# Side-chain swaps in a nanobody against a DUF309 protein

The starting design is a 125-residue nanobody modelled against a DUF309 domain-containing protein from Pseudomonadota. All structures and changes in binding are computed predictions, unconfirmed by measurement.

Target: MTNSPEFITQWPTHAYVPGQSERHPEHAFDELTSSVNTTLSVEELSQSMAFRHGLIYLDGGYYWEAHEVFEPIWLVLPNDSLERLFVQGLIQLSNAHLKFKMDRPKASLRLCQMARELITQAEHTTIMGVNRASILQQINELEIRINI

Starting nanobody: QVQLQESGGGLVQPGGSLRLSCAASGFTVSTYLMGWFRQAPGKEREFVAASSELFVSTNYADSVKGRFTISTDNAKNTVYLQMNSLNSGDTAVYYCAASQRFSLMHDTPSRYDYWGQGTQVTVSS

A model of the two together, with the target as the first chain:
Amino acid sequence: MTNSPEFITQWPTHAYVPGQSERHPEHAFDELTSSVNTTLSVEELSQSMAFRHGLIYLDGGYYWEAHEVFEPIWLVLPNDSLERLFVQGLIQLSNAHLKFKMDRPKASLRLCQMARELITQAEHTTIMGVNRASILQQINELEIRINI
Amino acid sequence: QVQLQESGGGLVQPGGSLRLSCAASGFTVSTYLMGWFRQAPGKEREFVAASSELFVSTNYADSVKGRFTISTDNAKNTVYLQMNSLNSGDTAVYYCAASQRFSLMHDTPSRYDYWGQGTQVTVSS
Repeated sequence: MTNSPEFITQWPTHAYVPGQSERHPEHAFDELTSSVNTTLSVEELSQSMAFRHGLIYLDGGYYWEAHEVFEPIWLVLPNDSLERLFVQGLIQLSNAHLKFKMDRPKASLRLCQMARELITQAEHTTIMGVNRASILQQINELEIRINI
Repeated sequence: QVQLQESGGGLVQPGGSLRLSCAASGFTVSTYLMGWFRQAPGKEREFVAASSELFVSTNYADSVKGRFTISTDNAKNTVYLQMNSLNSGDTAVYYCAASQRFSLMHDTPSRYDYWGQGTQVTVSS
């Protein structure tokens, strides 16, 4: 998945949480996203620096940053594809985490519900190298935290 | 084809109110980041307000918080800016903008894909 031995992660300088930390410069993530375009296959997109970093950022608590690098992938995926639904779901899960960190639990819960709907509609066990059930579990865990 | 058309501008006295409308066609406002910006003569275009149903967010520039309210009417595919307690610093051309991206940089004009032609608001004593 993201465990290539030659892969070197480009970490953000910090996790941006609106109202709590400094926002990133407008072009801070262009190096990761500039090669994403409509000529790339789904396989090439799943192996792209942008997608791989999005997964690492989501896992690492860089939720604003995950959204930022996933968005170009989402934009170029074919309309009505399971992959587009899935990546939109990852973006909404990132957003839900971000809202929770911003102390906005109602918004976080709404975004969890949106993410679940999208991920559920992407009806494959593995999508772009990611286990769908693992993402559904992450949504469930966040929803439990919101309701505590 | 995406189009945004602002209306509701005009001349108003200090302390007065106006409601701006932005009628959208070619896309559904509930799936986009929608924003209002303004530009006074000789000044940079500045952020006023934005909302996104997809990101569940509403944001205001500090200078308008408590006085301005952004809202949507999804049945009419229209975004509004209710402006209360207007003062001379609010005089500007007001622009509606839309982003098809799930952009988190709601206050950054380059993140908006579509812009209206603008409507003039003048606050004079």

Numbering is sequential along each chain, without an antibody scheme. In the binder's CDR2, L54, F55 and V56 lie against helical target residues between Q92 and L111. In CDR3, F102 sits among target H67, W74, Q88 and I91, while L104 and M105 cover target W64. Binder D107 and R111 form salt bridges with target R23 and E68, respectively.

## Design 1: V56Q, S57Y, L104D

With V56Q, S57Y and L104D, interaction with the target is predicted to be strongly disfavoured. No reliable placement emerges, so the new contacts are unknown. Binder V56 rests against target A107 and L111, L104 covers W64 and H67, and S57 grazes K99. Making two hydrophobic contacts polar is a plausible cause.

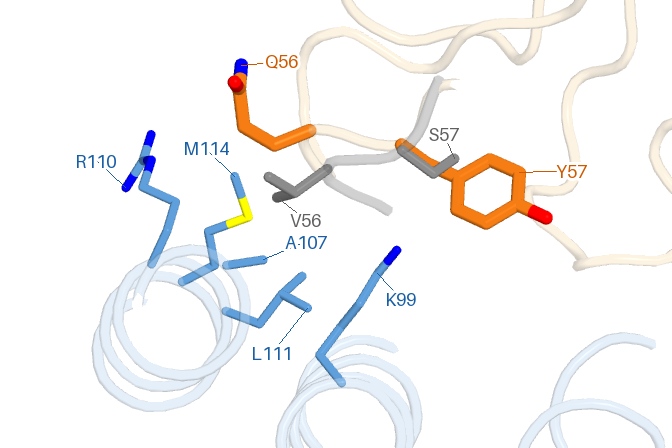
V56Q and S57Y laid onto the earlier pose near target K99, A107 and L111, with old side chains gray, new ones orange and target residues blue. These views use one predicted model apiece and draw its polar contacts as dashes; the discussion ignores those that don't recur across predictions.

## Design 2: S110D, R111Q

S110D and R111Q give a much looser predicted binder than the starting design, with no dependable pose. Originally both binder residues hydrogen-bond to target E26, and R111 pairs with E68. Adding an acid and removing a positive charge probably suits this acidic patch poorly.

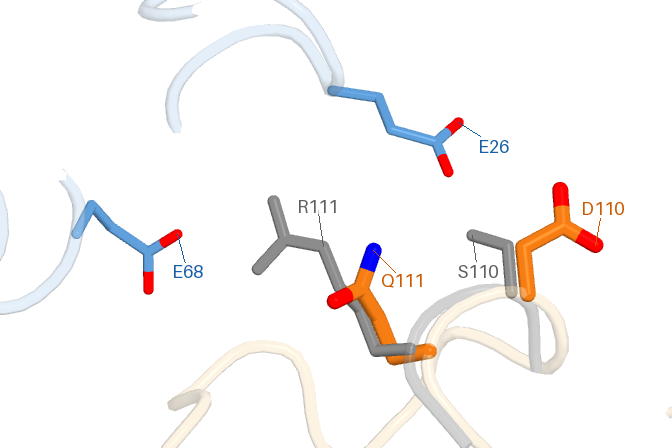
S110D and R111Q beside target E26 and E68.

## Design 3: M105R, T108V

Predicted binding with M105R and T108V improves, and both swaps are carried forward. Binder R105 keeps methionine's contacts with target E26 and W64, adds a salt bridge to E68, and hydrogen-bonds to the backbone of H24 and P25. These gains appear to outweigh its proximity to the positive target R23. V108 still touches E26 but gives up threonine's hydrogen bond to R23.

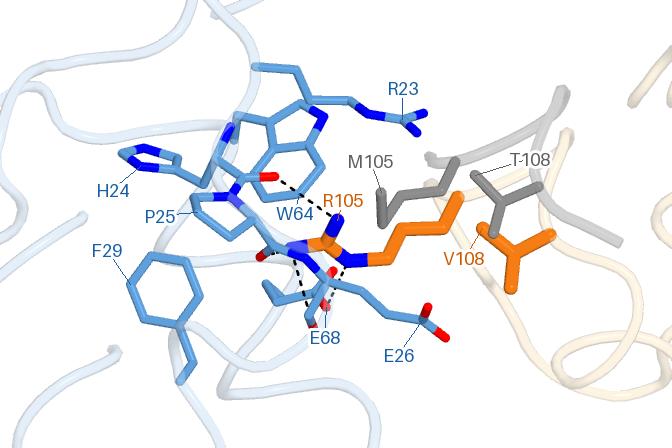
M105R and T108V near target R23, H24, P25, E26, W64 and E68.

## Design 4: F55R, S57Y, R111K

F55R, S57Y and R111K are expected to make the binder far inferior to the best design so far. Beforehand, binder F55 contacts target H67 and N95, S57 skims K99, and R111 pairs with E68. The variant cannot be placed reliably, leaving the cause open, although an arginine at 55 might be repelled by nearby K99.

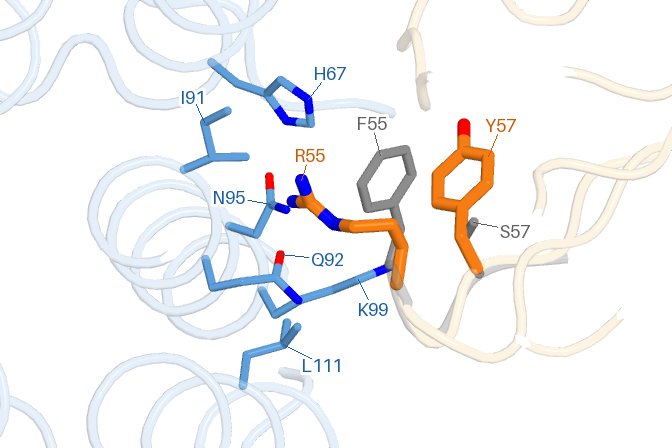
F55R and S57Y laid onto the earlier pose near target H67, N95 and K99.

## Design 5: S103D, L104A

Under S103D and L104A, the modelled interaction is heavily disfavoured. Binder S103 only brushes target E71, whereas D103 puts a negative charge near both E68 and E71. A104 retains W64 but loses leucine's contact with H67, and R105 loses its bond to the H24 backbone. Repulsion and reduced packing probably both contribute.

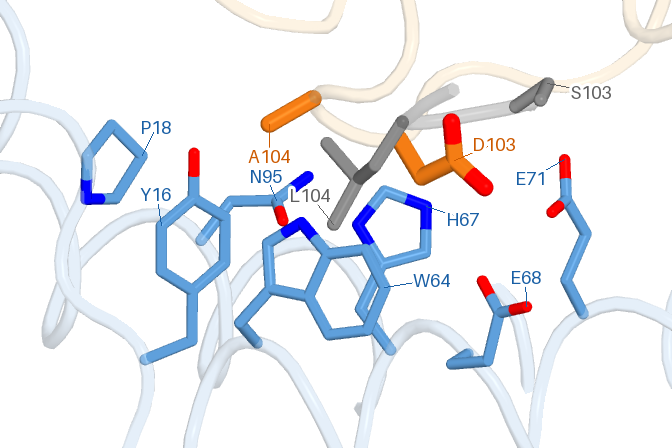
S103D and L104A near target W64, H67, E68 and E71.

## Design 6: Q100T, F102Y, S110N

The combination Q100T, F102Y and S110N yields a looser predicted binder than the best design so far. Binder Y102 keeps phenylalanine's backbone hydrogen bond to target H67 and its contacts with W74 and Q88. Position 100 still grazes W74, and 110 has no persistent contact before or after. The contacts do not explain the decline.

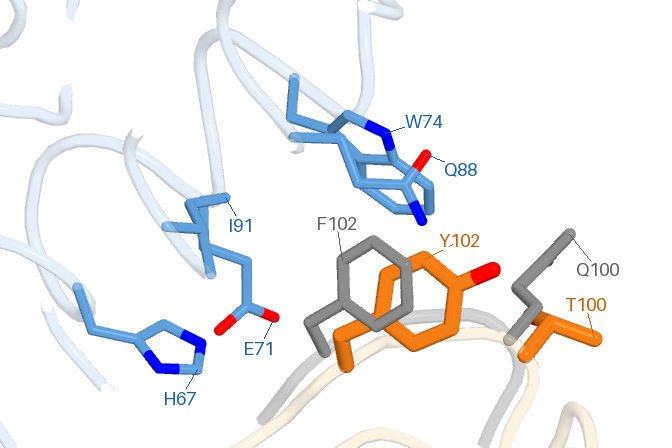
Q100T and F102Y near target H67, W74 and Q88.

## Design 7: V56E, S57E, R111H

Computed binding with V56E, S57E and R111H worsens. Binder E56 and E57 gain salt bridges to target R110 and K99, respectively, and E56 keeps valine's contacts with A107 and L111. However, the backbone bond from 56 to K99 disappears, H111 lacks arginine's bridge to E68, and R105 loses its bond to H24. The new ion pairs seem insufficient to offset these losses.

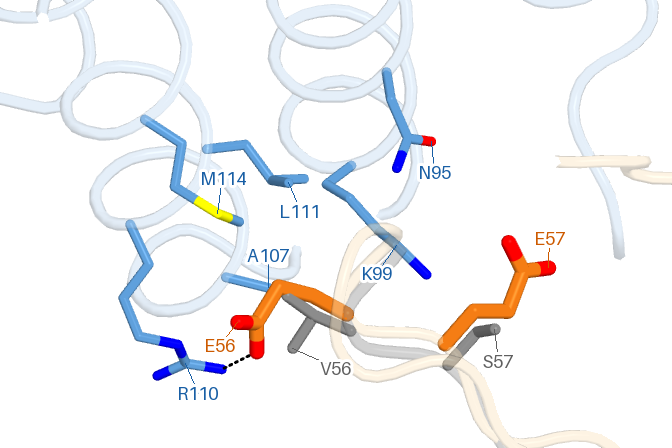
V56E and S57E near target K99, A107, R110 and L111.

## Design 8: F55L, F102L, H106L

F55L, F102L and H106L are predicted to make the binder superior to the best design so far, and all are retained. Binder L102 keeps the contacts with target H67, W74 and Q88 and also reaches I91, suggesting that a branched aliphatic chain fits here well. L55 keeps H67 but loses N95, and position 106 remains without a stable contact. Elsewhere, binder S57 gains a hydrogen bond to K99, while R101 loses its packing against L75.

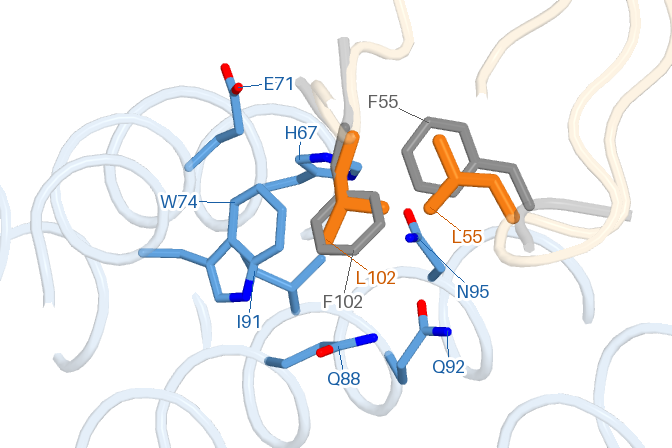
F55L and F102L near target H67, W74, Q88, I91 and N95.

## Design 9: E53W, V56L, L106F

With E53W, V56L and L106F, the interaction is computed to be disfavoured. Binder W53 loses glutamate's light contact with target R110 and M114, and 106 still makes none. L56 adds R110 to valine's contacts, and R101 gains a salt bridge to E71. However, S57 loses its bond to K99 and L102 loses Q88, so the added bulk may disturb the fit.

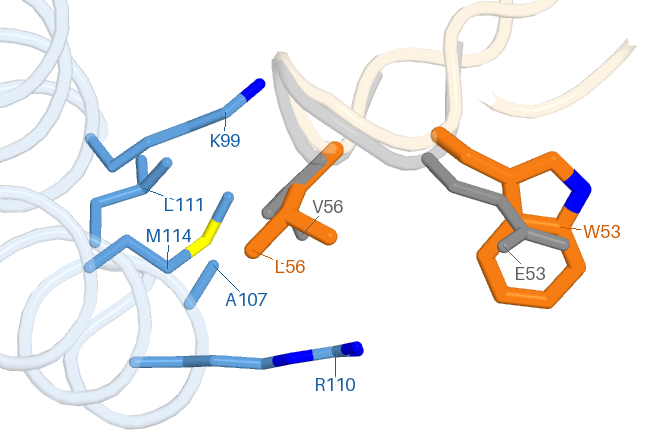
E53W and V56L near target K99, R110, L111 and M114.

## Design 10: E53Q, S103T, L104H

E53Q, S103T and L104H produce a tighter predicted binder, which becomes the best design so far. Like leucine, binder H104 lies against target W64 and H67, but it also reaches E68 and hydrogen-bonds to each of them. A ring that both packs and bonds is the likeliest source of the gain, though the swap is not tested alone. Q53 and T103 touch the target only lightly, like their predecessors, and R105 loses its bond to H24.

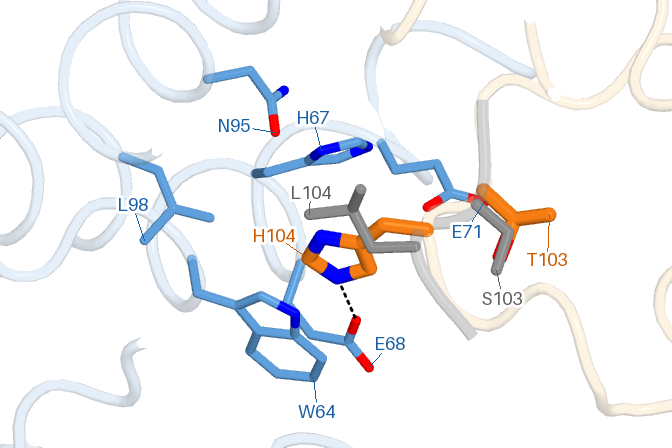
S103T and L104H near target W64, H67, E68 and E71.

## Design 11: R101F, H104Y, D107E

Predicted binding with R101F, H104Y and D107E worsens sharply. Binder Y104 still covers target W64 and H67 and extends to N95 and L98, but loses histidine's hydrogen bonds and its contact with E68. E107 preserves the R23 salt bridge, F101 sits more fully against E71 and L75, and L102 gains a backbone bond to E71. Extra packing apparently cannot replace the polar contacts at 104.

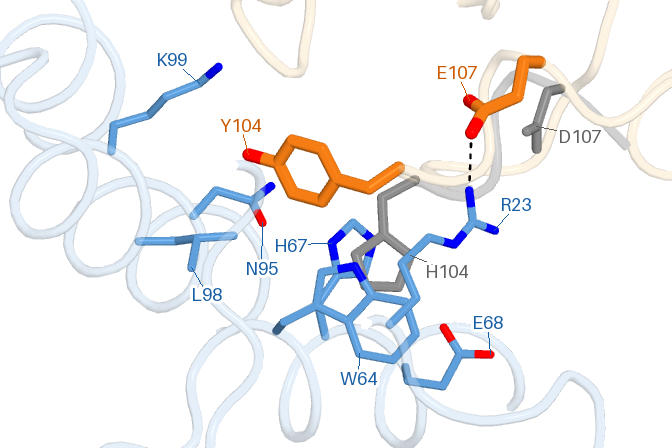
H104Y and D107E near target R23, W64, H67, E68, N95 and L98.

## Design 12: L102Y, H104L, R105Y

L102Y, H104L and R105Y are expected to leave the binder far behind the best design so far. Binder L104 loses histidine's hydrogen bonds. Y105 lies broadly against the target's R23–E26 loop and bonds to its backbone, but cannot form arginine's salt bridge to E68. Y102 gains a backbone bond to E71 and loses I91. New salt bridges from binder R101 and R111 do not appear to compensate.

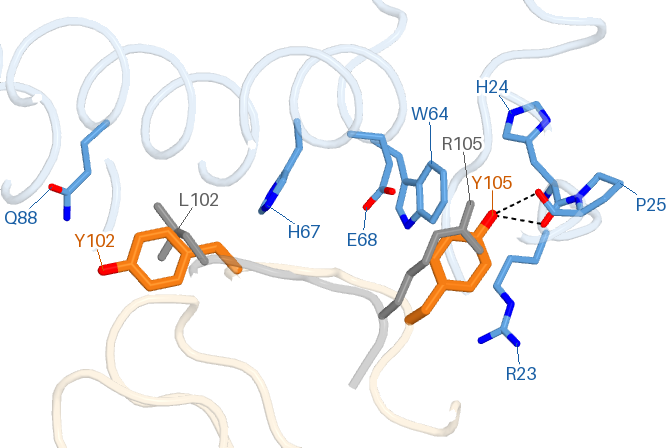
L102Y and R105Y near target R23, H24, P25, W64, H67, E68 and Q88.

## Design 13: S57D, R105S, D107S

Under S57D, R105S and D107S, the predicted interaction is strongly disfavoured. Binder D57 turns serine's hydrogen bond with target K99 into a salt bridge. However, S105 gives up E26, W64 and E68 and merely grazes R23, S107 loses the bridge to R23, and H104 no longer rests against E68. The short serines probably leave CDR3 poorly anchored.

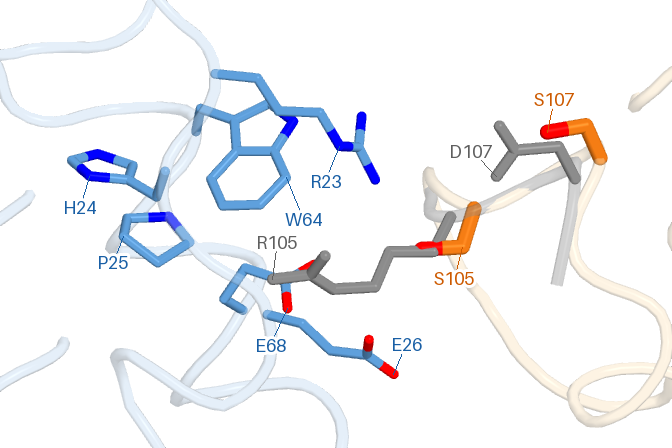
R105S and D107S near target R23, E26, W64 and E68.

## Design 14: Q53E, L102N, R105H

Q53E, L102N and R105H give a looser modelled binder than the best design so far. Binder H105 keeps target W64 but loses E26, and holds E68 through a hydrogen bond in place of a salt bridge. N102 loses Q88 and sets a polar amide against W74 and I91. Either change could be costly, whereas position 53 still just brushes M114.

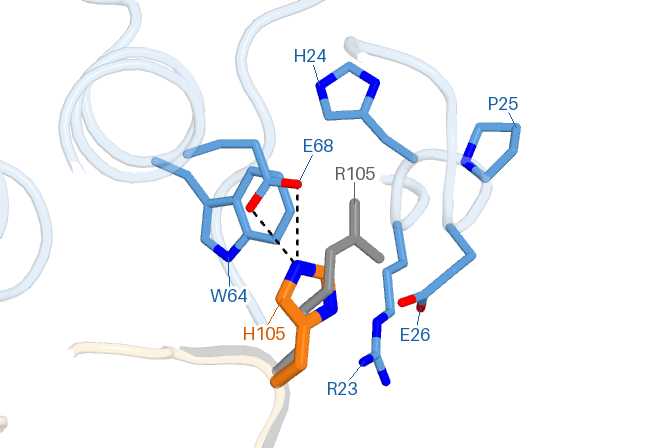
R105H near target E26, W64 and E68.

## Design 15: V56Q, H104V

Computed binding with V56Q and H104V worsens greatly, and no reliable pose is found. Glutamine replaces the binder's hydrophobic contact with target A107 and L111, while valine cannot supply histidine's hydrogen bonds to W64, H67 and E68. Their separate effects are unresolved.

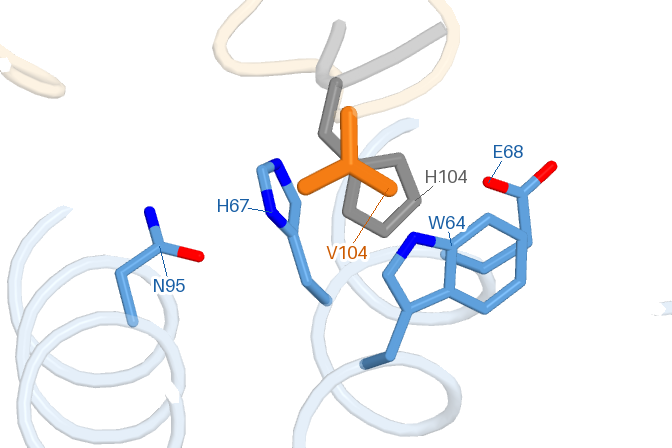
H104V near target W64, H67 and E68.

## The final design and what the target wants

Design 10 is the best overall, with a confidently modelled interface and far better predicted binding than the start. It carries E53Q, F55L, F102L, S103T, L104H, M105R, H106L and T108V.

Final nanobody: QVQLQESGGGLVQPGGSLRLSCAASGFTVSTYLMGWFRQAPGKEREFVAASSQLLVSTNYADSVKGRFTISTDNAKNTVYLQMNSLNSGDTAVYYCAASQRLTHRLDVPSRYDYWGQGTQVTVSS

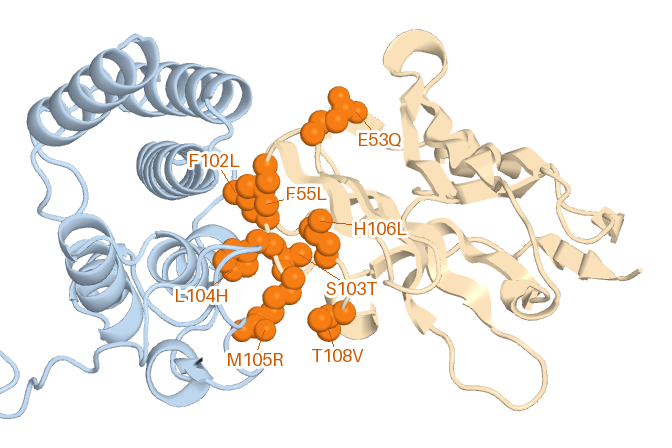
The final complex, with the target pale blue, the binder pale orange and side chains that differ from the start as orange spheres.

Because swaps always come in groups, preferences at single positions are inferences. In CDR3, the predictions favor leucine at 102 against target W74, Q88 and I91, and histidine at 104 to hydrogen-bond with W64, H67 and E68. They also favor arginine at 105, spanning E26, W64 and E68, and an acid at 107 facing R23. In CDR2, they favor L54 with its backbone bond to target Q92, leucine at 55 against H67, valine at 56 against A107 and L111, and serine at 57 beside K99.

The predictions argue against tyrosine or asparagine at binder position 102, larger or polar residues at 56, and acids near the target's E26, E68 and E71. Every design that replaces R111, or H104 or R105 once installed, is predicted to bind less well, even where it gains salt bridges or packing elsewhere.